Antibody variants against a bacterial OB-fold protein

The target is a bacterial Zn-ribbon domain-containing OB-fold protein.

Target sequence: MNNAHALAGDPYVAAFPENLPFWEAAARGRLLLPRCADCGQAHWHPRAHCPYCRSEAVRWEEASGRGTIHACTVIRRPDSHCVLAYVQVEEGPLMMTNIIDAAPEDLHIGMAVRCDFRATAEGRHAPVFRPA

Starting antibody Fv, numbered sequentially along each chain: VH: EVQLQESGPSLVKPSQTLSLTCSVTGDSERSGEWSWIRKFPGNKLEYMGYITDDGNAFYHPSLKSRISITRDTSKNQHYLQLSSVTTEDTATYYCANGGLSYWGEGTLVTVSA VL: DIVLTQSPATLSVTPGDSVSLSCRASQSIEYNLHWYQQKSHESPRLLIKYALFPASGIPSRFSGSGSGTDFTLSINSVETEDFGMYFCQQSYERLKTFGGGTKLEIK

Structure prediction before any mutation:
Amino acid sequence: MNNAHALAGDPYVAAFPENLPFWEAAARGRLLLPRCADCGQAHWHPRAHCPYCRSEAVRWEEASGRGTIHACTVIRRPDSHCVLAYVQVEEGPLMMTNIIDAAPEDLHIGMAVRCDFRATAEGRHAPVFRPA
Amino acid sequence: EVQLQESGPSLVKPSQTLSLTCSVTGDSERSGEWSWIRKFPGNKLEYMGYITDDGNAFYHPSLKSRISITRDTSKNQHYLQLSSVTTEDTATYYCANGGLSYWGEGTLVTVSA
Amino acid sequence: DIVLTQSPATLSVTPGDSVSLSCRASQSIEYNLHWYQQKSHESPRLLIKYALFPASGIPSRFSGSGSGTDFTLSINSVETEDFGMYFCQQSYERLKTFGGGTKLEIK
Repeated sequence: MNNAHALAGDPYVAAFPENLPFWEAAARGRLLLPRCADCGQAHWHPRAHCPYCRSEAVRWEEASGRGTIHACTVIRRPDSHCVLAYVQVEEGPLMMTNIIDAAPEDLHIGMAVRCDFRATAEGRHAPVFRPA
Repeated sequence: EVQLQESGPSLVKPSQTLSLTCSVTGDSERSGEWSWIRKFPGNKLEYMGYITDDGNAFYHPSLKSRISITRDTSKNQHYLQLSSVTTEDTATYYCANGGLSYWGEGTLVTVSA
Repeated sequence: DIVLTQSPATLSVTPGDSVSLSCRASQSIEYNLHWYQQKSHESPRLLIKYALFPASGIPSRFSGSGSGTDFTLSINSVETEDFGMYFCQQSYERLKTFGGGTKLEIK
């Protein structure tokens, strides 16, 4: 319960308290996606209401963590690089995220990837993706 | 901020249909889901159901054969109809947004011969 | 149906006392538990959302805790305006349900 207490004190989490389960699961390496009980669609970025049918009957569903690269861009710096991508997850949504542990020349549209997590300075765990 | 107001008759005879209107006002912020809740004598609260702006409805299973929730988005109103009422339907009826963070003032409906 | 059981049914206290109200769910509802206050002839007022987060404008003496099946509303140093009914409500399913309430009354 201390993890949930620490997360509740984070102003970013408190601004969207409906997302507490997402951050708690992410800290345990589990990806949750919000799914609407009325229209059946999952969405990303998580919101208290469905962006497609405006229902508030949204509940969390554990996702497989599998997807494919839909689009990506490599940002190069003198001693590093960053891959920004849209990943098409199996559950339907596109997730804007980062690809890690891959050389830029090995990336391609349609490439299979799997979810992992990276700690932020604030103590949240952000989803990232790596080659499957 | 959203404001809600219930309106309709305060007395209904058994076997008739109870009809209530919820009028929604407030700055352009709009919930996409609107709920009805009732409070029985003795302080028991019962969630009756909702309707979304897209017309998706959900009803309490025990009421499903008698309840209809509809809406007119052009008037910012939604409506409750409960058919075949009995004295057990005597309650204060509230409308609320989907997150139940904004409630109307409530209206007491008495079902009596 | 997810049943929410509140205890105690009535809690008699003197202003200045600190109290805890319990809500227990018949199955895990994660953090999908909300607390309301209702005074006579008023509409319910949201106090705590998602088990842990005070609603806007709620005095700091109100706090929530718990997850899963066991939840607590705490009131630090009860004030005279705090007397009334308290309800918990779950939003885990489309069929929202309420607890039976706890009456907070002056001793």

All structures and binding effects here are computed predictions, not measurements.

Would heavy-chain Gly98Phe make the binder better? Prediction: probably not; it looks about the same. In CDR-H3, glycine only grazes target Glu56, whereas phenylalanine rests against it. However, the pose shifts and heavy-chain Glu33 loses its hold on that same residue, so gain and loss may cancel. The starting design remains the incumbent.

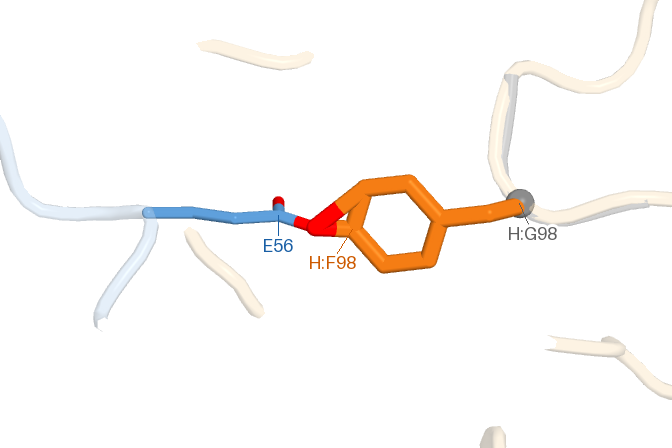
Heavy-chain Gly98Phe beside target Glu56, overlaid on the new pose, with the old side chain gray, the new one orange and target residues blue. Only one of the repeated predictions is pictured each time, with dashes for its possible hydrogen bonds; the text goes by what most predictions agree on, which may be fewer bonds.

How does light-chain Phe53Leu change affinity for the target? Prediction: it probably lowers it. This CDR-L2 phenylalanine covers a nonpolar, helical patch of the target formed by Ala8, Val13, Ala14, Pro17 and Leu20. Leucine reaches only Pro17, Glu18 and Leu20, and the pose shifts. The patch seems to need the broad ring, and Phe53 stays.

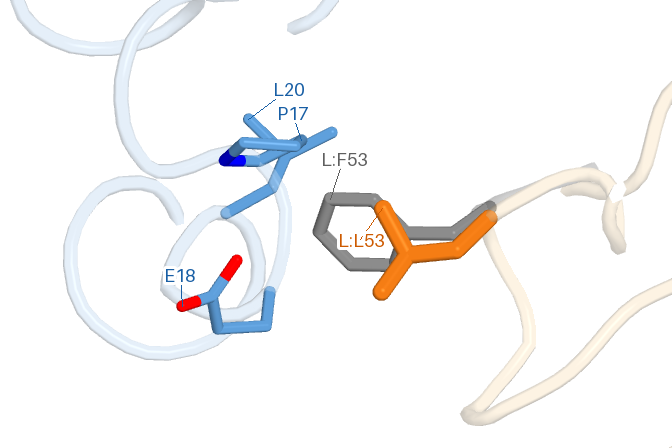
Light-chain Phe53Leu, overlaid on the new pose, with target Pro17, Glu18 and Leu20.

Does the variant with heavy-chain Ser31Arg and light-chain Tyr50Leu gain or lose affinity? Prediction: it loses a great deal. In CDR-H1, arginine replaces a marginal contact with a positive charge close to target Arg54. In CDR-L2, leucine still meets target Pro17 and Glu18, but without an aromatic face. Charge repulsion or poorer packing could be responsible, and neither swap is kept.

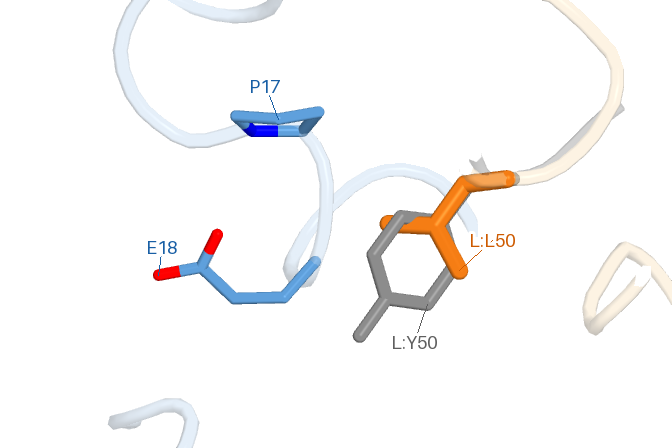
Light-chain Tyr50Leu with target Pro17 and Glu18.

What is the binding consequence of light-chain Arg94Gly? Prediction: negligible. The CDR-L3 arginine forms a salt bridge with target Asp38 and lies against target Ala37 and Ala57, while glycine merely brushes Ala57. The bridge may be worth little, or small heavy-chain contact gains may offset its loss. The incumbent stands.

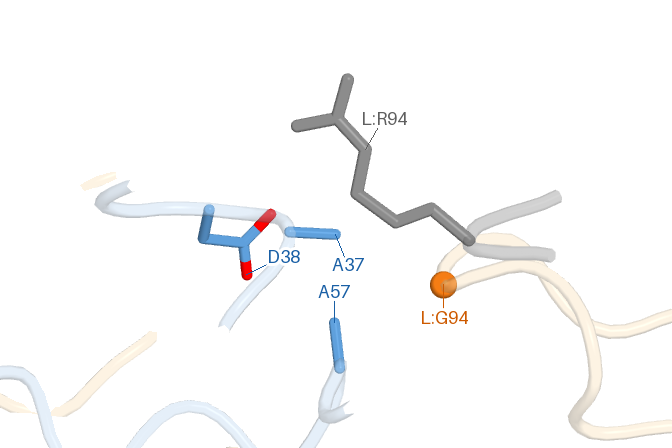
Light-chain Arg94Gly with target Ala37, Asp38 and Ala57.

Does combining heavy-chain Glu33Ser with light-chain Glu93Asp weaken or strengthen the association? Prediction: it strengthens it. In CDR-H1, Glu33 hydrogen-bonds to the backbone of target Glu56 but holds a negative charge near target Asp38. Serine gives up the bond and removes the repulsion. In CDR-L3, aspartate forms a salt bridge with target Arg59, which glutamate hardly reached. Either change in charge pairing could help, and both enter the new incumbent.

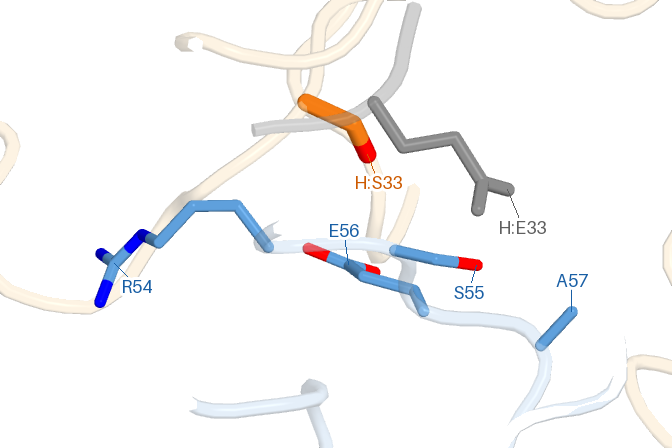
Heavy-chain Glu33Ser with target Arg54, Ser55, Glu56 and Ala57.

Would heavy-chain Gly99Trp with light-chain Tyr31His make the binder better? Prediction: probably not; it looks worse. The CDR-H3 tryptophan preserves a backbone hydrogen bond to target Glu56, adds another bond, and packs against target Ala48 and Glu56. The CDR-L1 histidine retains tyrosine's hydrogen bond to target Glu24 and its contact with Leu20, but loses packing on Ala4 and Glu24. That loss may outweigh the additions, though the swaps cannot be judged separately. Both are dropped.

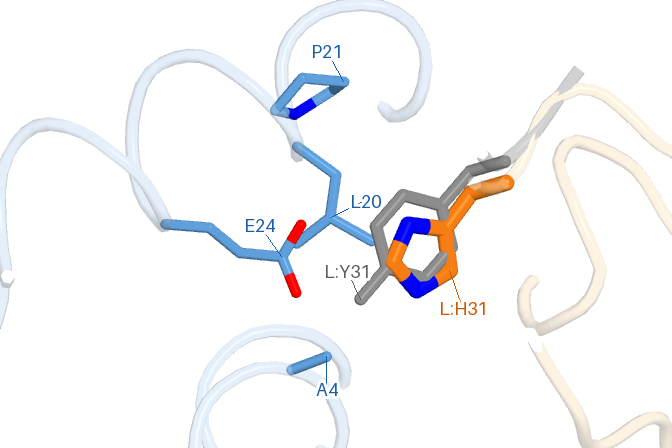
Light-chain Tyr31His with target Ala4, Leu20, Pro21 and Glu24.

How does heavy-chain Gly32Ile change affinity for the target? Prediction: it probably raises it. Glycine in CDR-H1 scarcely meets target Arg54 and Glu56, whereas isoleucine reaches His49 in a target loop. The branched, nonpolar side chain plausibly fills unused space against the histidine ring. Ile32 joins the incumbent.

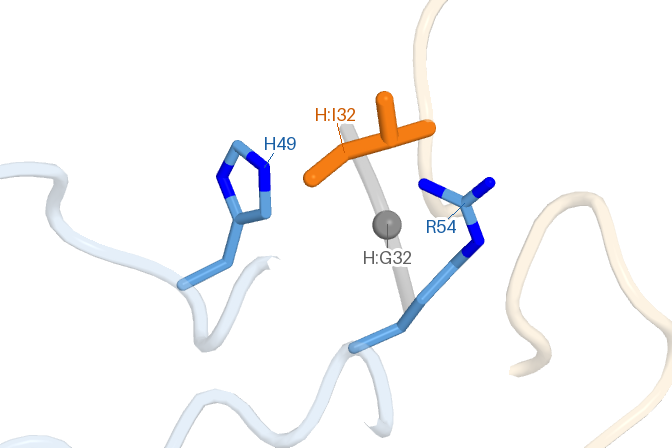
Heavy-chain Gly32Ile with target His49 and Arg54.

Does the variant with light-chain Phe53Tyr and Arg94Met gain or lose affinity? Prediction: it loses heavily. No reliable pose emerges, so new contacts cannot be read. Tyrosine would bring a hydroxyl to the target's nonpolar patch, and methionine cannot pair with target Asp38. The earlier tolerance of glycine at light-chain 94 casts suspicion on the hydroxyl, without proving it responsible. The incumbent is unchanged.

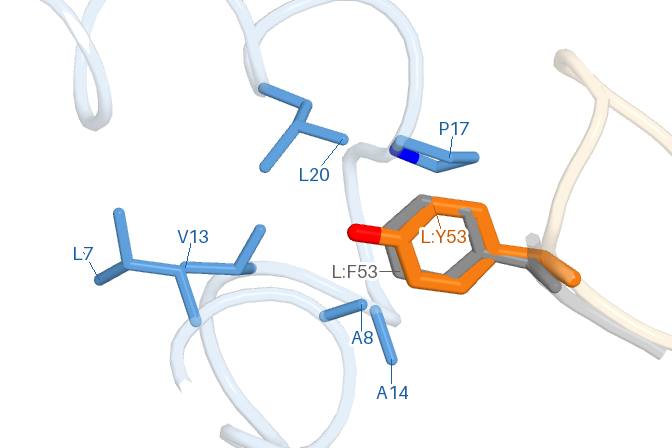
Light-chain Phe53Tyr with target Leu7, Ala8, Val13, Ala14, Pro17 and Leu20.

What is the binding consequence of heavy-chain Asp54Asn with light-chain Phe53Leu? Prediction: decline, and a large one. In the incumbent, this CDR-H2 aspartate forms a salt bridge with target Arg54; neutral asparagine just skims target Cys53. Leucine meets only target Pro17 and Glu18, and the antibody binds in a different pose. Leucine was already unfavorable alone, so asparagine's share is uncertain. Neither is retained.

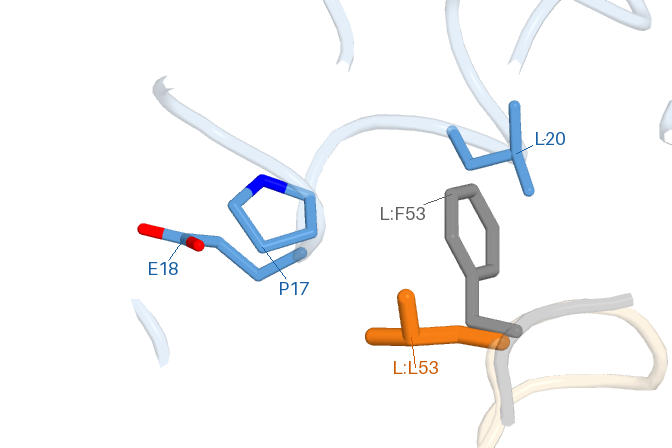
Light-chain Phe53Leu, overlaid on the new pose, with target Pro17, Glu18 and Leu20.

Does combining heavy-chain Asp54Ser with light-chain Phe53Ile weaken or strengthen the association? Prediction: it weakens it greatly. Serine gives up the bridge to target Arg54 and finds no stable partner. In a shifted pose, isoleucine touches target Pro17, Glu18 and Pro21, leaving most of the ring's patch behind. Nonpolar character alone seems insufficient there, and the incumbent holds.

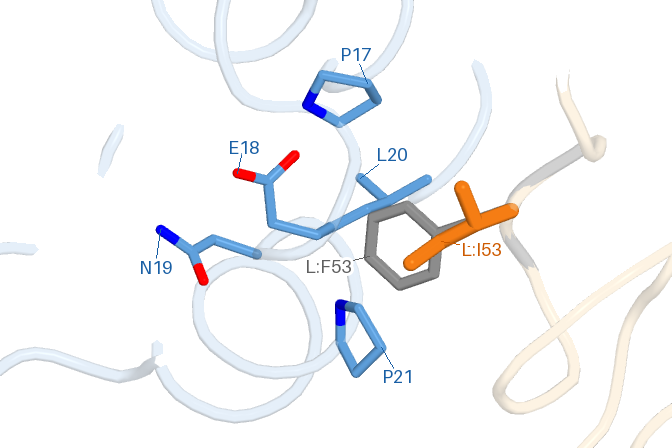
Light-chain Phe53Ile, overlaid on the new pose, with target Pro17, Glu18, Asn19, Leu20 and Pro21.

Would heavy-chain Asp54Trp with heavy-chain Gly99Lys make the binder better? Prediction: probably, yes. Tryptophan exchanges the salt bridge for packing across target loop residues Tyr52, Cys53 and Arg54, and heavy-chain Ile32 now also meets Arg54. Position 99 has no consistent target contact just before or after the swap. The broad indole ring is therefore the likelier contributor, although it is not tested alone. Both swaps are carried forward.

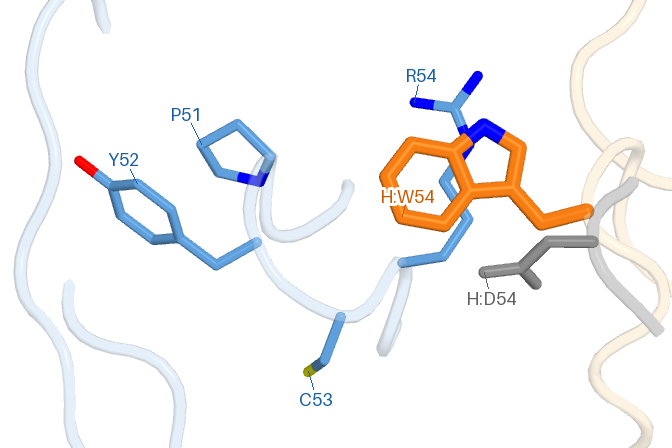
Heavy-chain Asp54Trp with target Pro51, Tyr52, Cys53 and Arg54.

How do light-chain Phe53Met and Asp93Glu together change affinity? Prediction: they probably lower it. Methionine keeps target Ala8, Pro17 and Leu20 but misses Val13 and Ala14. At light-chain 93, both acids now only graze target Arg59. Incomplete coverage of the nonpolar patch is the more apparent explanation, and the incumbent stays.

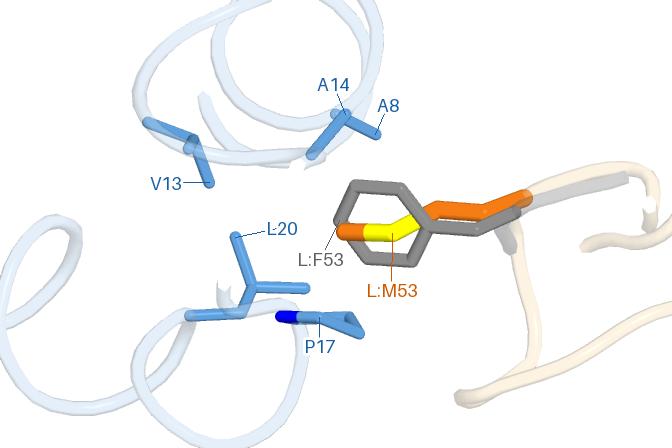
Light-chain Phe53Met with target Ala8, Val13, Ala14, Pro17 and Leu20.

Does the variant with light-chain Tyr31Phe and Phe53Asp gain or lose affinity? Prediction: it loses substantially. Without a hydroxyl, light-chain 31 loses its hydrogen bond to target Glu24 and moves off Ala4 and Leu20 toward Pro21 and Leu32. Aspartate, ill suited to a nonpolar surface, keeps only target Pro17. The pose shifts, and heavy-chain Asp53 loses its salt bridge with target Arg54. Both swaps are set aside.

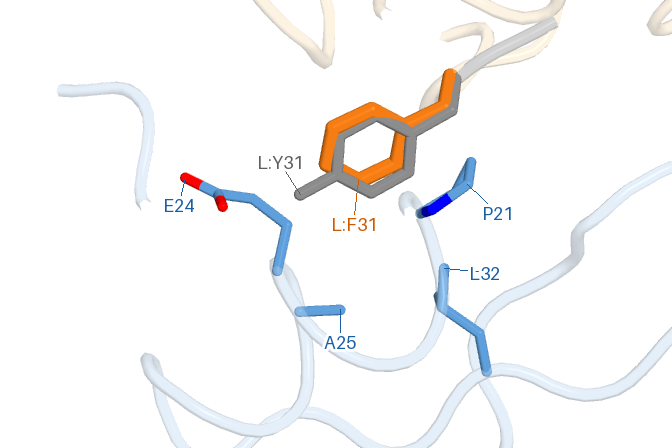
Light-chain Tyr31Phe, overlaid on the new pose, with target Pro21, Glu24, Ala25 and Leu32.

What is the binding consequence of light-chain Tyr31Asp? Prediction: decline, a steep one. Tyrosine lies against target Ala4, Leu20 and Glu24 and hydrogen-bonds to Glu24. With aspartate, the model cannot place the antibody with confidence. Removing the ring while bringing a negative charge toward Glu24 is a plausible cause. Tyr31 remains.

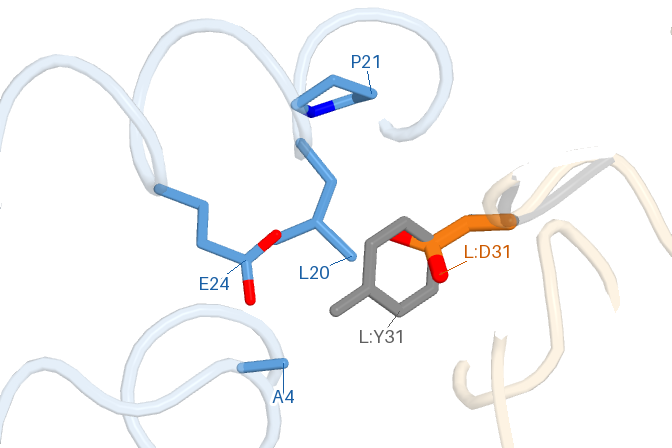
Light-chain Tyr31Asp, laid onto the incumbent's pose, with target Ala4, Leu20, Pro21 and Glu24.

Does combining heavy-chain Ser33Asp with light-chain Tyr31Glu weaken or strengthen the association? Prediction: it weakens it sharply. In the incumbent, Ser33 hydrogen-bonds to target Glu56, as Tyr31 does to target Glu24. Each swap would set an acid against an acid, suggesting repulsion, but there is no dependable pose to confirm this. Neither is adopted.

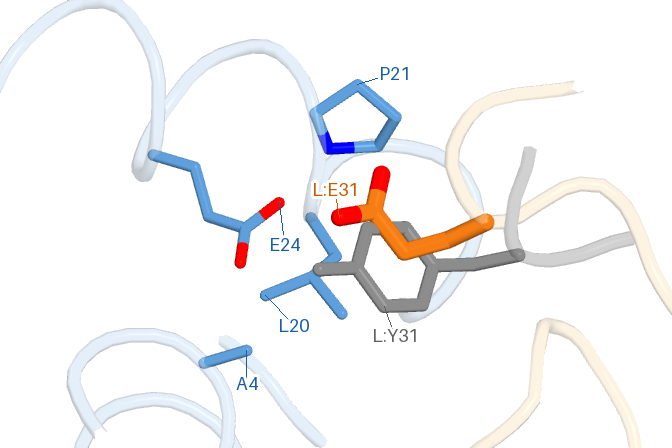
Light-chain Tyr31Glu with target Ala4, Leu20, Pro21 and Glu24.

Would heavy-chain Ile32Gly with heavy-chain Trp54Ser make the binder better? Prediction: probably not; it looks much worse. Glycine leaves only faint contact with target His49 and Arg54. Serine hydrogen-bonds to the backbone of target Cys53 but surrenders tryptophan's packing along the loop. That bond apparently cannot replace the two bulky side chains, which both stay.

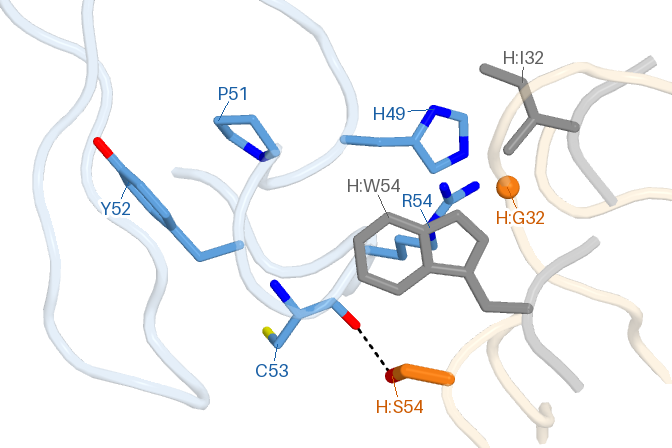
Heavy-chain Trp54Ser and Ile32Gly with target His49, Pro51, Tyr52, Cys53 and Arg54.

How do heavy-chain Ser33Arg and light-chain Tyr92Met together change affinity? Prediction: they probably lower it greatly. Arginine replaces serine's hydrogen bond to target Glu56 with a salt bridge and packing. Methionine in CDR-L3 keeps the backbone hydrogen bond to target Arg59 but loses tyrosine's packing on it. Heavy-chain Ile32 and Trp54 also lose contact with target Arg54 and Cys53, respectively. Crowding by arginine or loss of the ring could outweigh the new bridge. The incumbent stands.

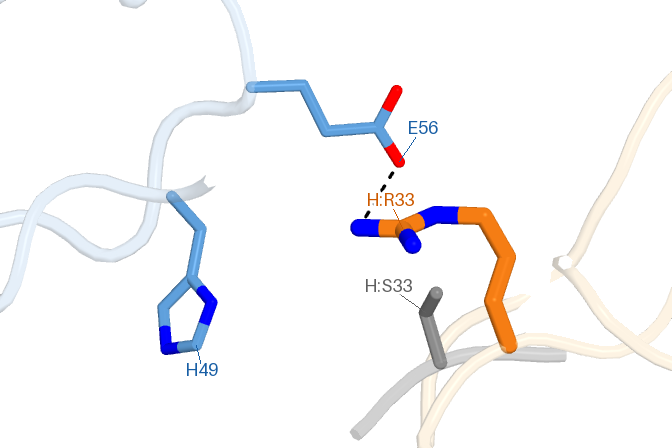
Heavy-chain Ser33Arg with target His49 and Glu56.

The best design overall carries heavy-chain Gly32Ile, Glu33Ser, Asp54Trp and Gly99Lys, plus light-chain Glu93Asp. It is predicted to bind far better than the start, with a confidently modelled interface.

Final sequence: VH: EVQLQESGPSLVKPSQTLSLTCSVTGDSERSISWSWIRKFPGNKLEYMGYITDWGNAFYHPSLKSRISITRDTSKNQHYLQLSSVTTEDTATYYCANGKLSYWGEGTLVTVSA VL: DIVLTQSPATLSVTPGDSVSLSCRASQSIEYNLHWYQQKSHESPRLLIKYALFPASGIPSRFSGSGSGTDFTLSINSVETEDFGMYFCQQSYDRLKTFGGGTKLEIK

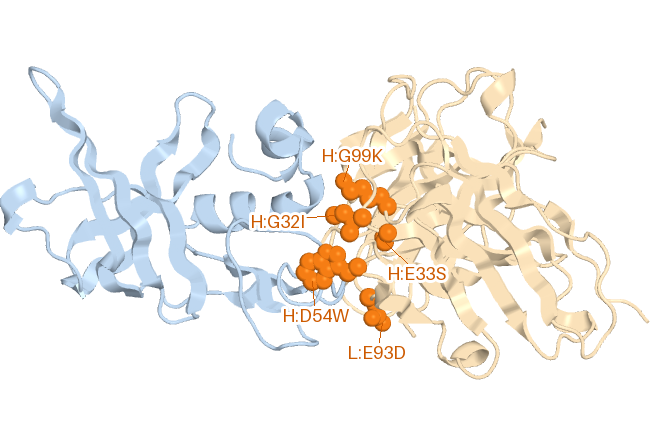
The whole final complex, with the target pale blue, the binder pale orange and side chains that differ from the start as orange spheres.

On the target's helical surface, the predictions favor two light-chain aromatics: Phe53 across the nonpolar patch from target Ala8 to Leu20, and Tyr31 packing beside target Leu20 while hydrogen-bonding to Glu24. Every variant replacing either fares worse, though most also carry a second swap. Light-chain Tyr50, against target Pro17 and Glu18, and Tyr92, against target Arg59, look worth keeping on weaker evidence.

On the target loop from His49 to Glu56, the predictions favor bulky nonpolar packing from heavy-chain Ile32 and Trp54, with a small, neutral Ser33 bonding to target Glu56. Heavy-chain Asp53 supplies a salt bridge to target Arg54. Light-chain Arg94 looks less essential, and the separate value of light-chain Asp93 and heavy-chain Lys99 is unresolved.

The predictions argue against acids near target Glu24, Asp38 or Glu56, an added positive charge beside target Arg54, smaller or more polar side chains on the nonpolar patch, and trading broad packing for a single hydrogen bond or salt bridge.